Biochemist: The target is a 2'-5' RNA ligase family protein from Sciscionella, and the binder is a nanobody. Residues are numbered sequentially along each chain.
Target sequence: MPEPGTTAVLVLLPEADPLLALADPGMTRPGIPAHIALSYPFLPRDQVTAAVTERIGALLAGTGPCEVVLEEISTAPGFVAVDVPSLQPLADRLRRAWPELVPYGGRFGSAPRTHLTVGMGGTDHEAALLTDRLRERLPVRGTVREAVLVTLGGAGWETLHTIPLC
Starting nanobody, the first parent: QVQLQESGGGLVQPGGSLRLSCAASGSISDMYNMGWYRQTPGNQRELVATISFRGRTEYADSLKGRFTISRENAENTVYLQMNSLKPEDTAIYYCKYVLYDALYGVGVYWGQGTQVTVSS

Predicted starting complex, target first:
């Protein structure tokens, strides 16, 4: 579990929320909408100044893409996601601007591909079933509207700042 | 970083029992699945048993009834109880740790392995 005050930069993709419903209960994470992480963890909340939020805006605002297509499934044990390579350049810009930040503390590799998780934490059988269901629903198009800087508080993840992308 | 420590292997007679353990330390979370796999020379690692962080288990069909996987969350440890051991159970047993996080990240870690030998 991440510590309170952990932050992330995300793209929310409500068009993909119905895909999350394909997962059996052993594969779901309730209360988390469909999203793609551009930077996670980002700076601790107490280091997120106005200058930091302005810099995120300068790197990302208005740059596009305005649409993503969800089509390629990727998997790991008990884990099913859809690749979102069109957002990788945004994640790469944030990583280059804050090279001291290590994605997921290094637990998931040094430069994880941008992706939308559909289900996780289940058995390999449950992941295989989810993969089959997901394949029948792809491709899905989504509109990229904004990135959000979020922080983990006592009641869950909260939005600190919104960056228009398109 | 995550470090995994397997223990409990060794030499045992046919029909005997062993209990393997795998303790995780380092940058760990409550959202992890663990499992045991085994490997004989010249073959790929094969599933023995897994347990999800929600307590759901899977076993290789041939091992049901003889092997039981369990977890002790207070110590971040997973156990494999192996009963009625047969010579064909001789293998290196590897612990696998799959870490999930709040924003749908996943990482896979393997232990170094522990030898189990079933021989008279």
């Amino acid at each position: 579990m991440p510590e309170p005050g952990t932050t992330a930069v995300l793209v929310l993709l409500p068009e993909a929320d119905p895909l999350l419903a394909l997962a059996d209960p052993g594969m779901t994470r309730p209360g988390i909408p469909a999203h793609i992480a551009l930077s996670y963890p980002f700076l601790p909340r107490d280091q997120v100044t106005a200058a930091v939020t302005e810099r995120i805006g300068a790197l990302l605002a208005g740059t596009g893409p305005c649409e993503v297509v969800l089509e390629e499934i990727s998997t790991a044990p008990g884990f099913v996601a859809v690749d979102v390579p069109s957002l990788q350049p945004l994640a790469d810009r944030l990583r280059r601007a804050w090279p001291e930040l290590v994605p997921y503390g290094g637990r998931f590799g040094s430069a994880p591909r941008t992706h939308l998780t559909v289900g996780m934490g289940g058995t390999d059988h449950e992941a295989a079933l989810l993969t089959d269901r997901l394949r029948e629903r792809l491709p899905v198009r989504g509109t990229v509207r904004e990135a959000v800087l979020v922080t983990l508080g006592g009641a869950g993840w909260e939005t600190l700042h919104t960056i228009p992308l398109c | 970083q995550v470090q995994l420590q397997e223990s409990g292997g060794g030499l045992v007679q046919p029909g005997g029992s062993l209990r393997l353990s795998c303790a995780a330390s380092g940058s760990i979370s409550d959202m992890y699945n663990m499992g045991w796999y085994r490997q004989t020379p010249g073959n790929q690692r094969e599933l023995v048993a897994t347990i999800s962080f929600r307590g759901r288990t899977e076993y290789a069909d041939s091992l049901k009834g003889r092997f039981t996987i369990s977890r002790e969350n207070a110590e971040n440890t997973v156990y494999l109880q192996m009963n009625s051991l047969k010579p064909e159970d001789t293998a290196i047993y590897y612990c696998k740790y799959v870490l999930y996080d709040a924003l749908y990240g996943v990482g896979v870690y393997w232990g170094q392995g522990t030898q189990v030998t079933v021989s008279s």
The complexes are computed, and so is each mutation's effect, read from a structure prediction model's confidence in the interface; nothing here is measured.

Biochemist: The first mutant has lysine in place of Ser52 and isoleucine in place of Leu103. In the parent, binder Ser52 only grazes target Gly121, while binder Leu103 packs against target Tyr40 and Trp157. What does the pair do to affinity for the target?

Structural biologist: It is predicted to lower it, by a large margin, so the parent stands. The model finds no trustworthy placement for either new side chain. Isoleucine is as greasy as leucine but differently shaped, which may suit the pocket less well; lysine could equally be to blame.

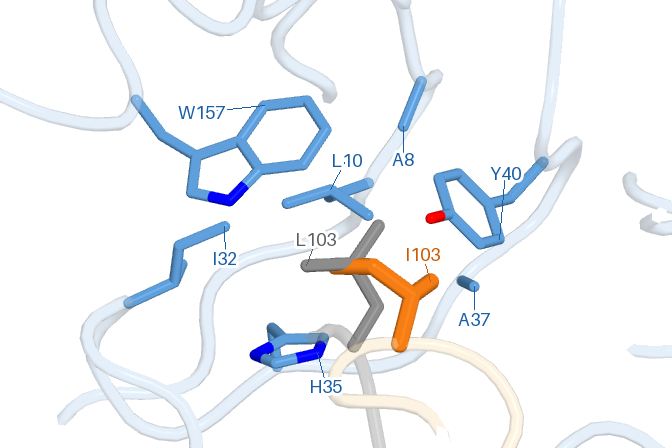
Isoleucine in place of Leu103, with target residues including Tyr40 and Trp157; the old side chain is gray, the new one orange and the target blue. These views use one predicted model apiece and draw its polar contacts as dashes; the text follows the consensus of the predictions, so the two can differ.

Biochemist: Next, methionine in place of Arg54 and glycine in place of Arg56. Arg54's side chain hydrogen-bonds to the backbone of target Gly26 and Thr28, and Arg56 forms a salt bridge with target Glu126. Does this favour or disfavour binding?

Structural biologist: The prediction is that it strongly disfavours binding, and the parent is kept. No reliable pose emerges. The likely reason is lost polar and charged contacts: glycine has no side chain to pair with Glu126, and methionine carries no charge.

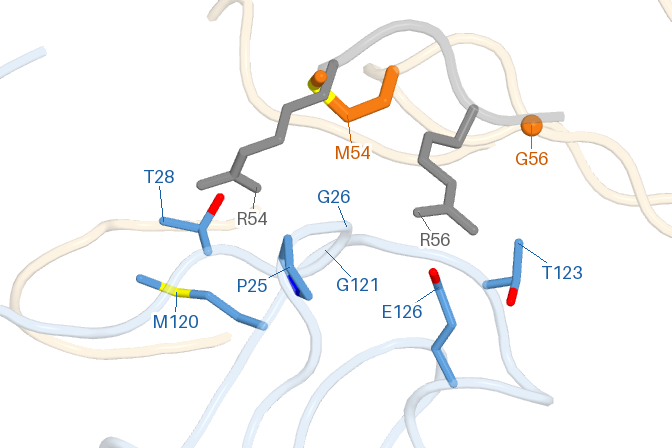
Methionine in place of Arg54 and glycine in place of Arg56, near target Gly26, Thr28 and Glu126.

Biochemist: Now alanine in place of Gly107 and glutamate in place of Val108. Gly107 lies lightly against target Arg107 and Phe108, and Val108 packs on target Pro77. Enhancing, neutral or detrimental?

Structural biologist: Enhancing, by prediction, and clearly so; this mutant becomes the parent. Ala107 now packs properly on target Arg107 and Phe108, and Glu108 keeps the contact with Pro77. The added methyl group probably helps, though the two mutations were never separated.

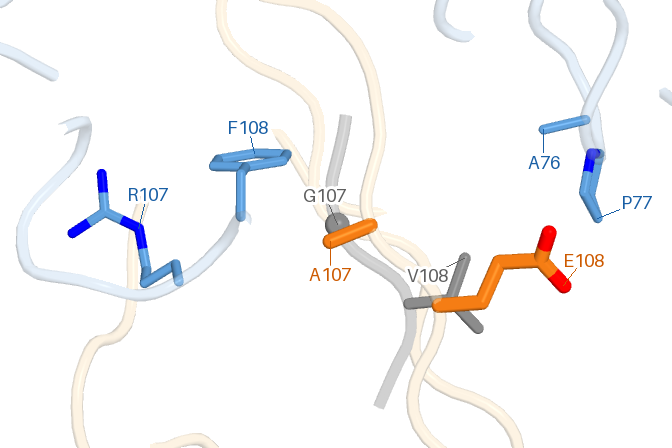
Alanine in place of Gly107 and glutamate in place of Val108, with target Pro77, Arg107 and Phe108.

Biochemist: On that parent, isoleucine replaces both Asp30 and Leu99. Asp30 sits at the edge, just reaching target Met1, and Leu99 packs on target Arg107. The binding consequence?

Structural biologist: Decline, as predicted, though not a collapse. The parent is unchanged. Ile30 touches Met1 as lightly as aspartate did, but Ile99 has no lasting contact with the target. That lost packing is the likelier cause.

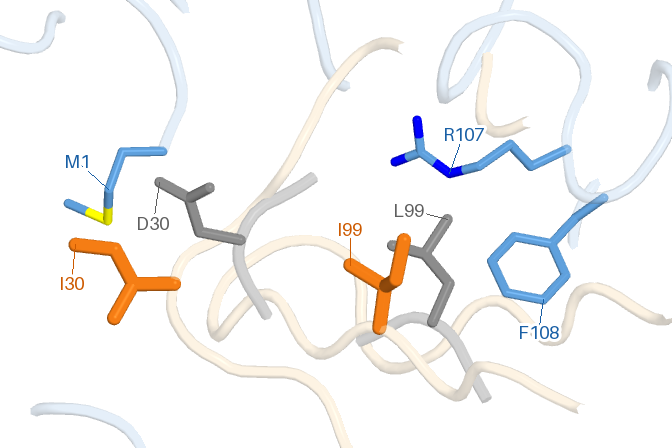
Isoleucine in place of Leu99 and of Asp30, with target Met1, Arg107 and Phe108.

Biochemist: Methionine in place of Asp101, with tyrosine in place of Gly105. Asp101 hydrogen-bonds to target Tyr40 and packs on target Tyr40 and Tyr104. Gly105 lies close to several target residues, Phe79, Phe108 and His115 among them, without pressing on any. What happens to affinity?

Structural biologist: The model expects it to fall steeply, and the parent stays. It offers no dependable pose. Tyrosine is very large for a spot where glycine already sits close to the target, so a clash is plausible; methionine also gives up aspartate's hydrogen bond.

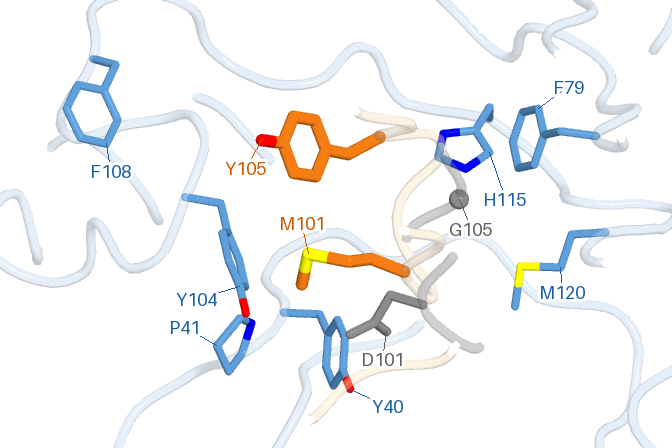
Methionine in place of Asp101 and tyrosine in place of Gly105, with target residues including Tyr40, Phe79 and Phe108.

Biochemist: Position 101 again: serine in place of Asp101, plus threonine in place of Ala107. Asp101 has the same contacts as before, and Ala107 packs on target Arg107 and Phe108. Does this favour binding?

Structural biologist: No, it is predicted to disfavour binding heavily. The parent is retained, and the interface can't be read with confidence. Serine is polar but shorter and uncharged, so it may not replace aspartate. Threonine's extra bulk could also matter.

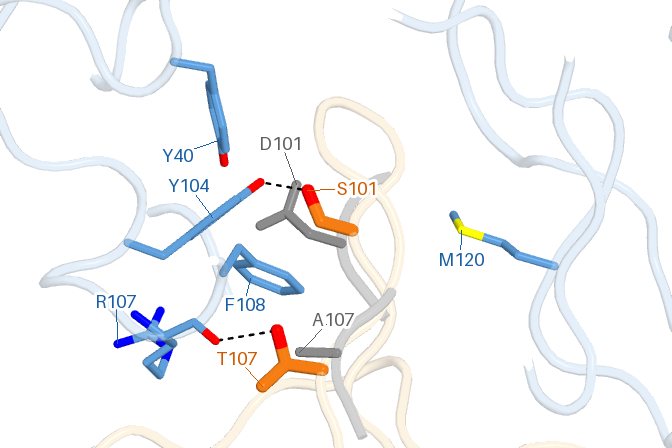
Serine in place of Asp101 and threonine in place of Ala107, with target Tyr40, Tyr104, Arg107 and Phe108.

Biochemist: Arginine in place of Asn33 and asparagine in place of Tyr100. Asn33's side chain hydrogen-bonds to the backbone of target Gly122. Tyr100's does the same to Pro77, and it packs on target Gly78, Phe79, Met120 and Gly121. How would you classify the effect?

Structural biologist: Detrimental, severely so in the prediction, and the parent holds. The binding pose is lost. Asparagine can still hydrogen-bond but has no aromatic ring to cover that surface, a probable cost. Arginine at 33 is a second suspect.

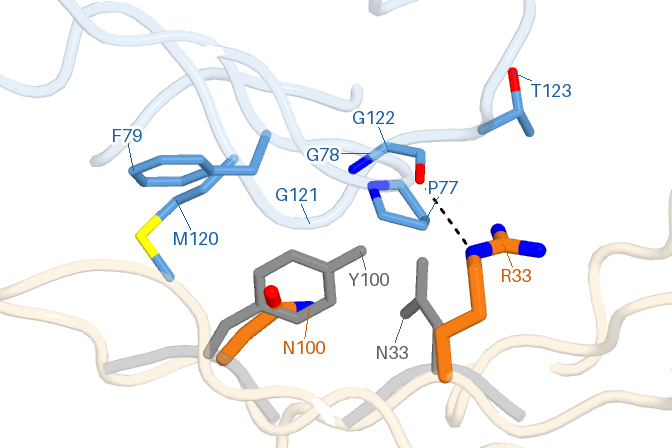
Asparagine in place of Tyr100 and arginine in place of Asn33, with target Pro77, Phe79, Met120 and Gly122.

Biochemist: Leucine in place of Glu58 and alanine in place of Tyr100. Glu58's side chain hydrogen-bonds to the backbone of target Asp124 and His125, although its negative charge sits near that of Asp124. Tyr100 is as just described. One word?

Structural biologist: Decline, and a large one by prediction. The parent remains. Again there is no pose to rely on. Alanine removes both the ring and the hydroxyl of Tyr100, while leucine cannot make Glu58's hydrogen bonds; either loss could account for it.

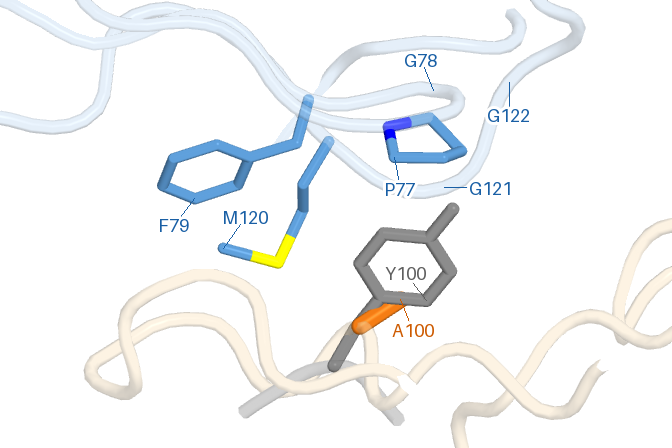
Alanine in place of Tyr100, laid onto the earlier design's pose, with target Pro77, Phe79 and Met120.

Biochemist: Aspartate in place of Glu58 and alanine in place of Tyr104. Glu58 has the contacts just given. Binder Tyr104 packs on target Tyr104 and Phe108, and its backbone hydrogen-bonds to target His115. What does this do to affinity?

Structural biologist: It is predicted to raise it, by a wide margin, so this mutant is the new parent. Asp58 keeps the hydrogen bond to His125's backbone and still sits near Asp124. Ala104 packs on target Tyr40 and Phe108. Elsewhere, Met31 now packs on target Thr28, and Arg54 hydrogen-bonds to it. A smaller residue at 104 may let the loop settle better, but the pair shares the credit.

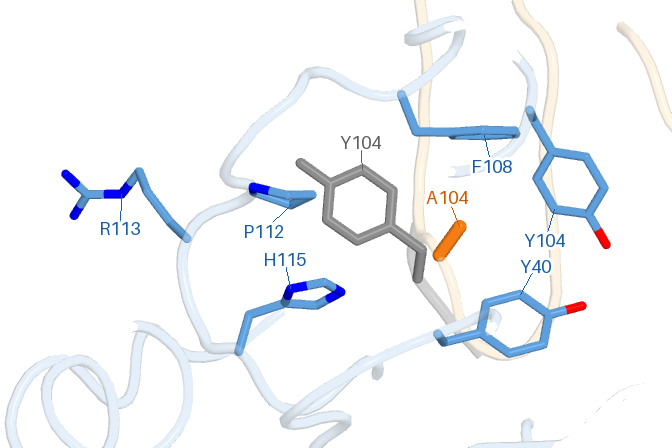
Alanine in place of binder Tyr104, with target Tyr40, Tyr104, Phe108 and His115.

Biochemist: On the new parent, glutamine in place of Ser27 and tryptophan in place of Leu103. Ser27 packs on target Arg107 and hydrogen-bonds to it through its backbone. Leu103 packs on target Leu10, His35, Tyr40 and Trp157. Favoured or disfavoured?

Structural biologist: Disfavoured, according to the prediction, though not drastically; the parent stays. Trp103 actually gains contacts, packing on Ala8 as well and hydrogen-bonding to His35. Gln27 loses the backbone hydrogen bond, and Asp101 no longer packs on Tyr40. The contacts don't settle the cause, but tryptophan's bulk may disturb its neighbours.

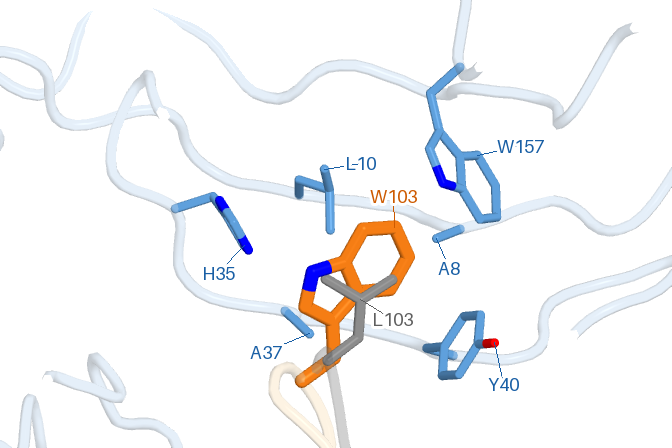
Tryptophan in place of Leu103, with target Ala8, Leu10, His35, Tyr40 and Trp157.

Biochemist: Tyrosine in place of Ser52 and proline in place of Arg56. Ser52 skims target Gly121 and Gly122. Arg56 has its salt bridge with target Glu126, plus packing and a side-chain hydrogen bond to the backbone at Gly26. Your classification?

Structural biologist: Detrimental, with a large predicted loss, so no change of parent. Tyr52 does pack on target Thr123, but Pro56 holds nothing steadily, and Asp58 loses its bond to His125's backbone. Proline cannot form the salt bridge, which is the simplest explanation.

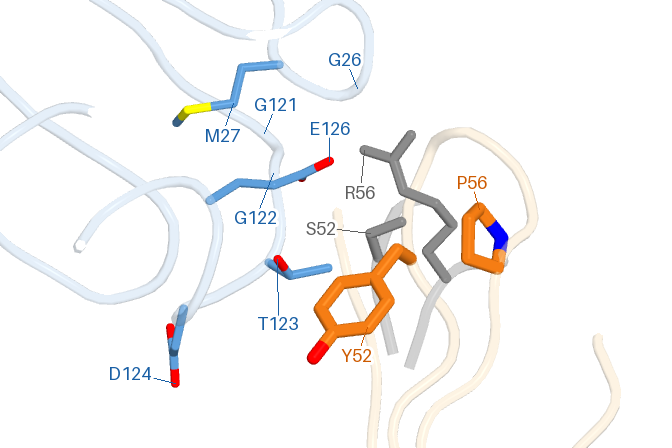
Proline in place of Arg56 and tyrosine in place of Ser52, with target Gly26, Thr123 and Glu126.

Biochemist: Tyrosine in place of Ala104, restoring the original residue, and alanine in place of Val106. Ala104 packs on target Tyr40 and Phe108, and Val106 on target Ala76 and Phe79. In a word?

Structural biologist: Decline, predicted to be steep. The parent is kept, and neither residue can be placed with confidence. Alanine offers less greasy surface than valine to Ala76 and Phe79, a likely part of the loss, but the return of tyrosine may contribute.

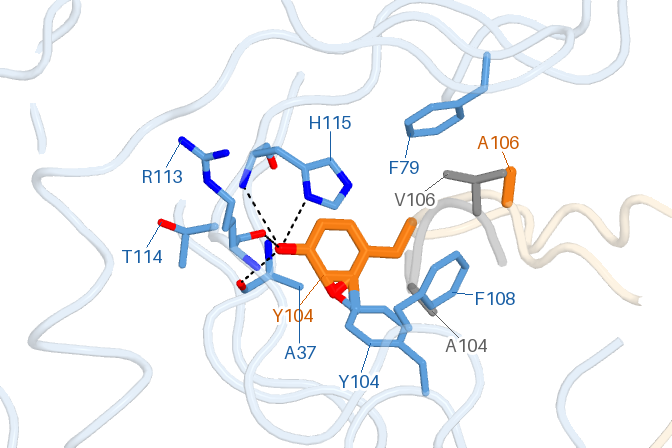
Tyrosine in place of Ala104 and alanine in place of Val106, with target Phe79, Tyr104, Phe108 and His115.

Biochemist: Arginine in place of Ser27 and serine in place of Tyr100. Ser27 contacts target Arg107, and Tyr100 still bonds to Pro77's backbone and packs on Gly78, Phe79, Met120 and Gly121. What becomes of affinity?

Structural biologist: A sharp drop is predicted, and the parent survives. The model cannot settle the complex. Serine keeps a hydroxyl but no ring; separately, Arg27 would bring a positive charge towards Arg107, so the blame stays divided.

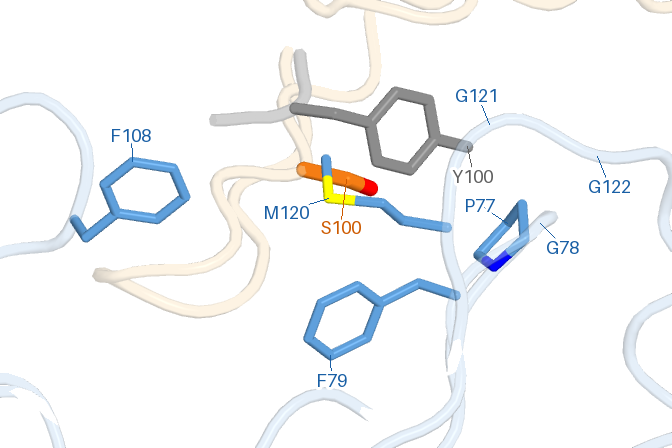
Serine in place of Tyr100, with target Pro77, Phe79, Met120 and Gly121.

Biochemist: Histidine in place of Ser52 and leucine in place of Tyr100. Ser52 only skims the two glycines, and Tyr100's contacts are unchanged. Does leucine's greasiness make this pair favour binding?

Structural biologist: Apparently not: the pair is predicted to disfavour binding strongly. The parent stays, again without a credible pose for the mutant. Leucine can pack, but it cannot make tyrosine's side-chain hydrogen bond. His52's share is unknown.

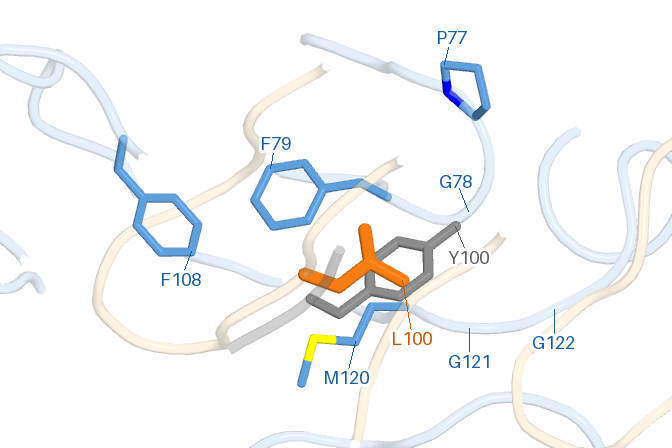
Leucine in place of Tyr100, with target Pro77, Phe79, Met120 and Gly121.

Biochemist: Phenylalanine in place of Ala104 and glutamate in place of Tyr109. Ala104 packs on target Tyr40 and Phe108, and Tyr109's side chain hydrogen-bonds to the backbone of target Arg107. Enhancing, neutral or detrimental?

Structural biologist: Detrimental, and greatly so in the prediction; the parent is unchanged. Yet the new contacts look good: Phe104 packs on target Tyr40, Tyr104 and Phe108, and Glu109 forms a salt bridge with Arg107, on which Ala107 now packs too. Leu99 and Asp101 lose their packing on Phe108, but that hardly explains so large a fall.

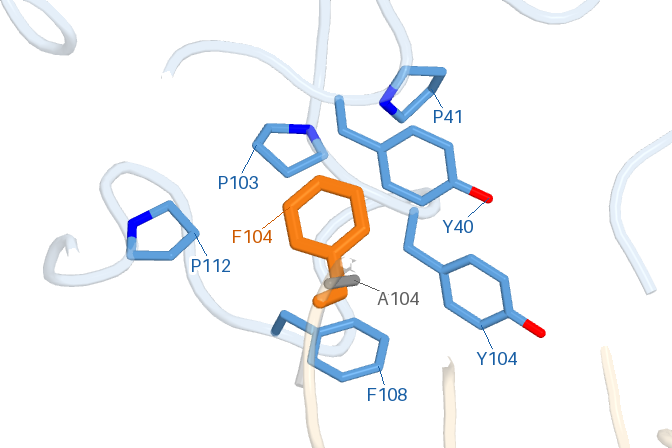
Phenylalanine in place of Ala104, with target Tyr40, Tyr104 and Phe108.

Biochemist: Lastly, threonine in place of Ser52 and arginine in place of Leu103. Ser52 skims Gly121 and Gly122, and Leu103 packs on target Leu10, His35, Tyr40 and Trp157. A verdict on the consequence?

Structural biologist: Improvement, a clear one by prediction, and this mutant replaces the parent. Thr52 packs on target Gly122 and Thr123. Arg103 still packs on Leu10, Tyr40 and Trp157 and adds a hydrogen bond to Tyr40. Ala102 gains a backbone hydrogen bond to Thr117, while Met31 loses Met120 and Asp58 loses His125's backbone. Arginine's long, partly greasy side chain can probably pack and hydrogen-bond at once, though Thr52 may share the credit.

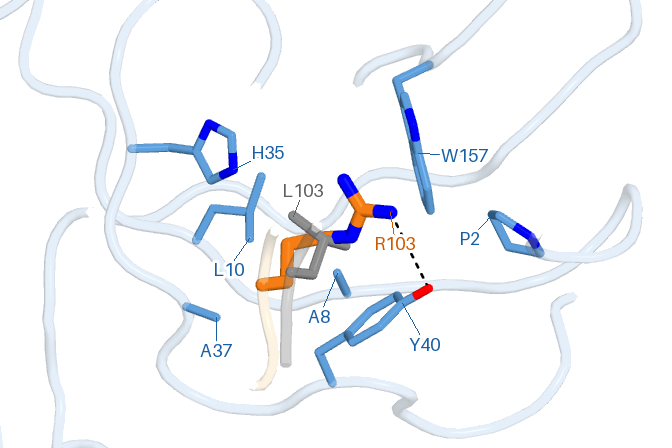
Arginine in place of Leu103, with target Leu10, His35, Tyr40 and Trp157.

Biochemist: So which design finishes best?

Structural biologist: That last mutant, predicted to be far better than the starting nanobody. It carries Thr52, Asp58, Arg103, Ala104, Ala107 and Glu108.
Final sequence: QVQLQESGGGLVQPGGSLRLSCAASGSISDMYNMGWYRQTPGNQRELVATITFRGRTDYADSLKGRFTISRENAENTVYLQMNSLKPEDTAIYYCKYVLYDARAGVAEYWGQGTQVTVSS

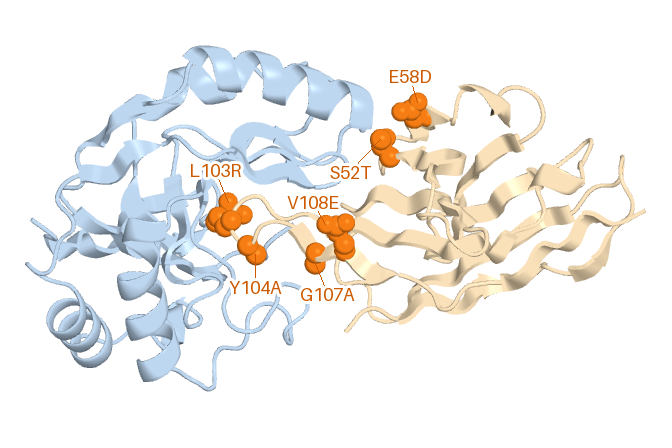
The whole final complex, target pale blue and binder pale orange, with the side chains that differ from the start as orange spheres.

Biochemist: What does this target want from a binder?

Structural biologist: The predictions favour a tyrosine at 100, with its ring over Phe79 and Met120 and its side chain bonded to Pro77's backbone. Asparagine, alanine, serine and leucine all fail there, though always beside a second mutation. They also favour arginine at 56 to pair with Glu126; glycine and proline each appear in poor pairs. Aspartate at 101 looks worth keeping, since methionine and serine both accompany large losses.

At 103, facing Tyr40 and Trp157, arginine does best, ahead of leucine; isoleucine and tryptophan come with losses. Small residues seem to suit 104 and 107: alanine is in the winning pairs, and bulkier replacements are in losing ones. Leucine at 99 and valine at 106 supply greasy contact that is best left alone.

So avoid trimming Tyr100, removing the charge at 56 or crowding 104, and don't judge a mutation by its contact count alone. Because every mutant here changes two residues, these remain leanings until single mutations are tested.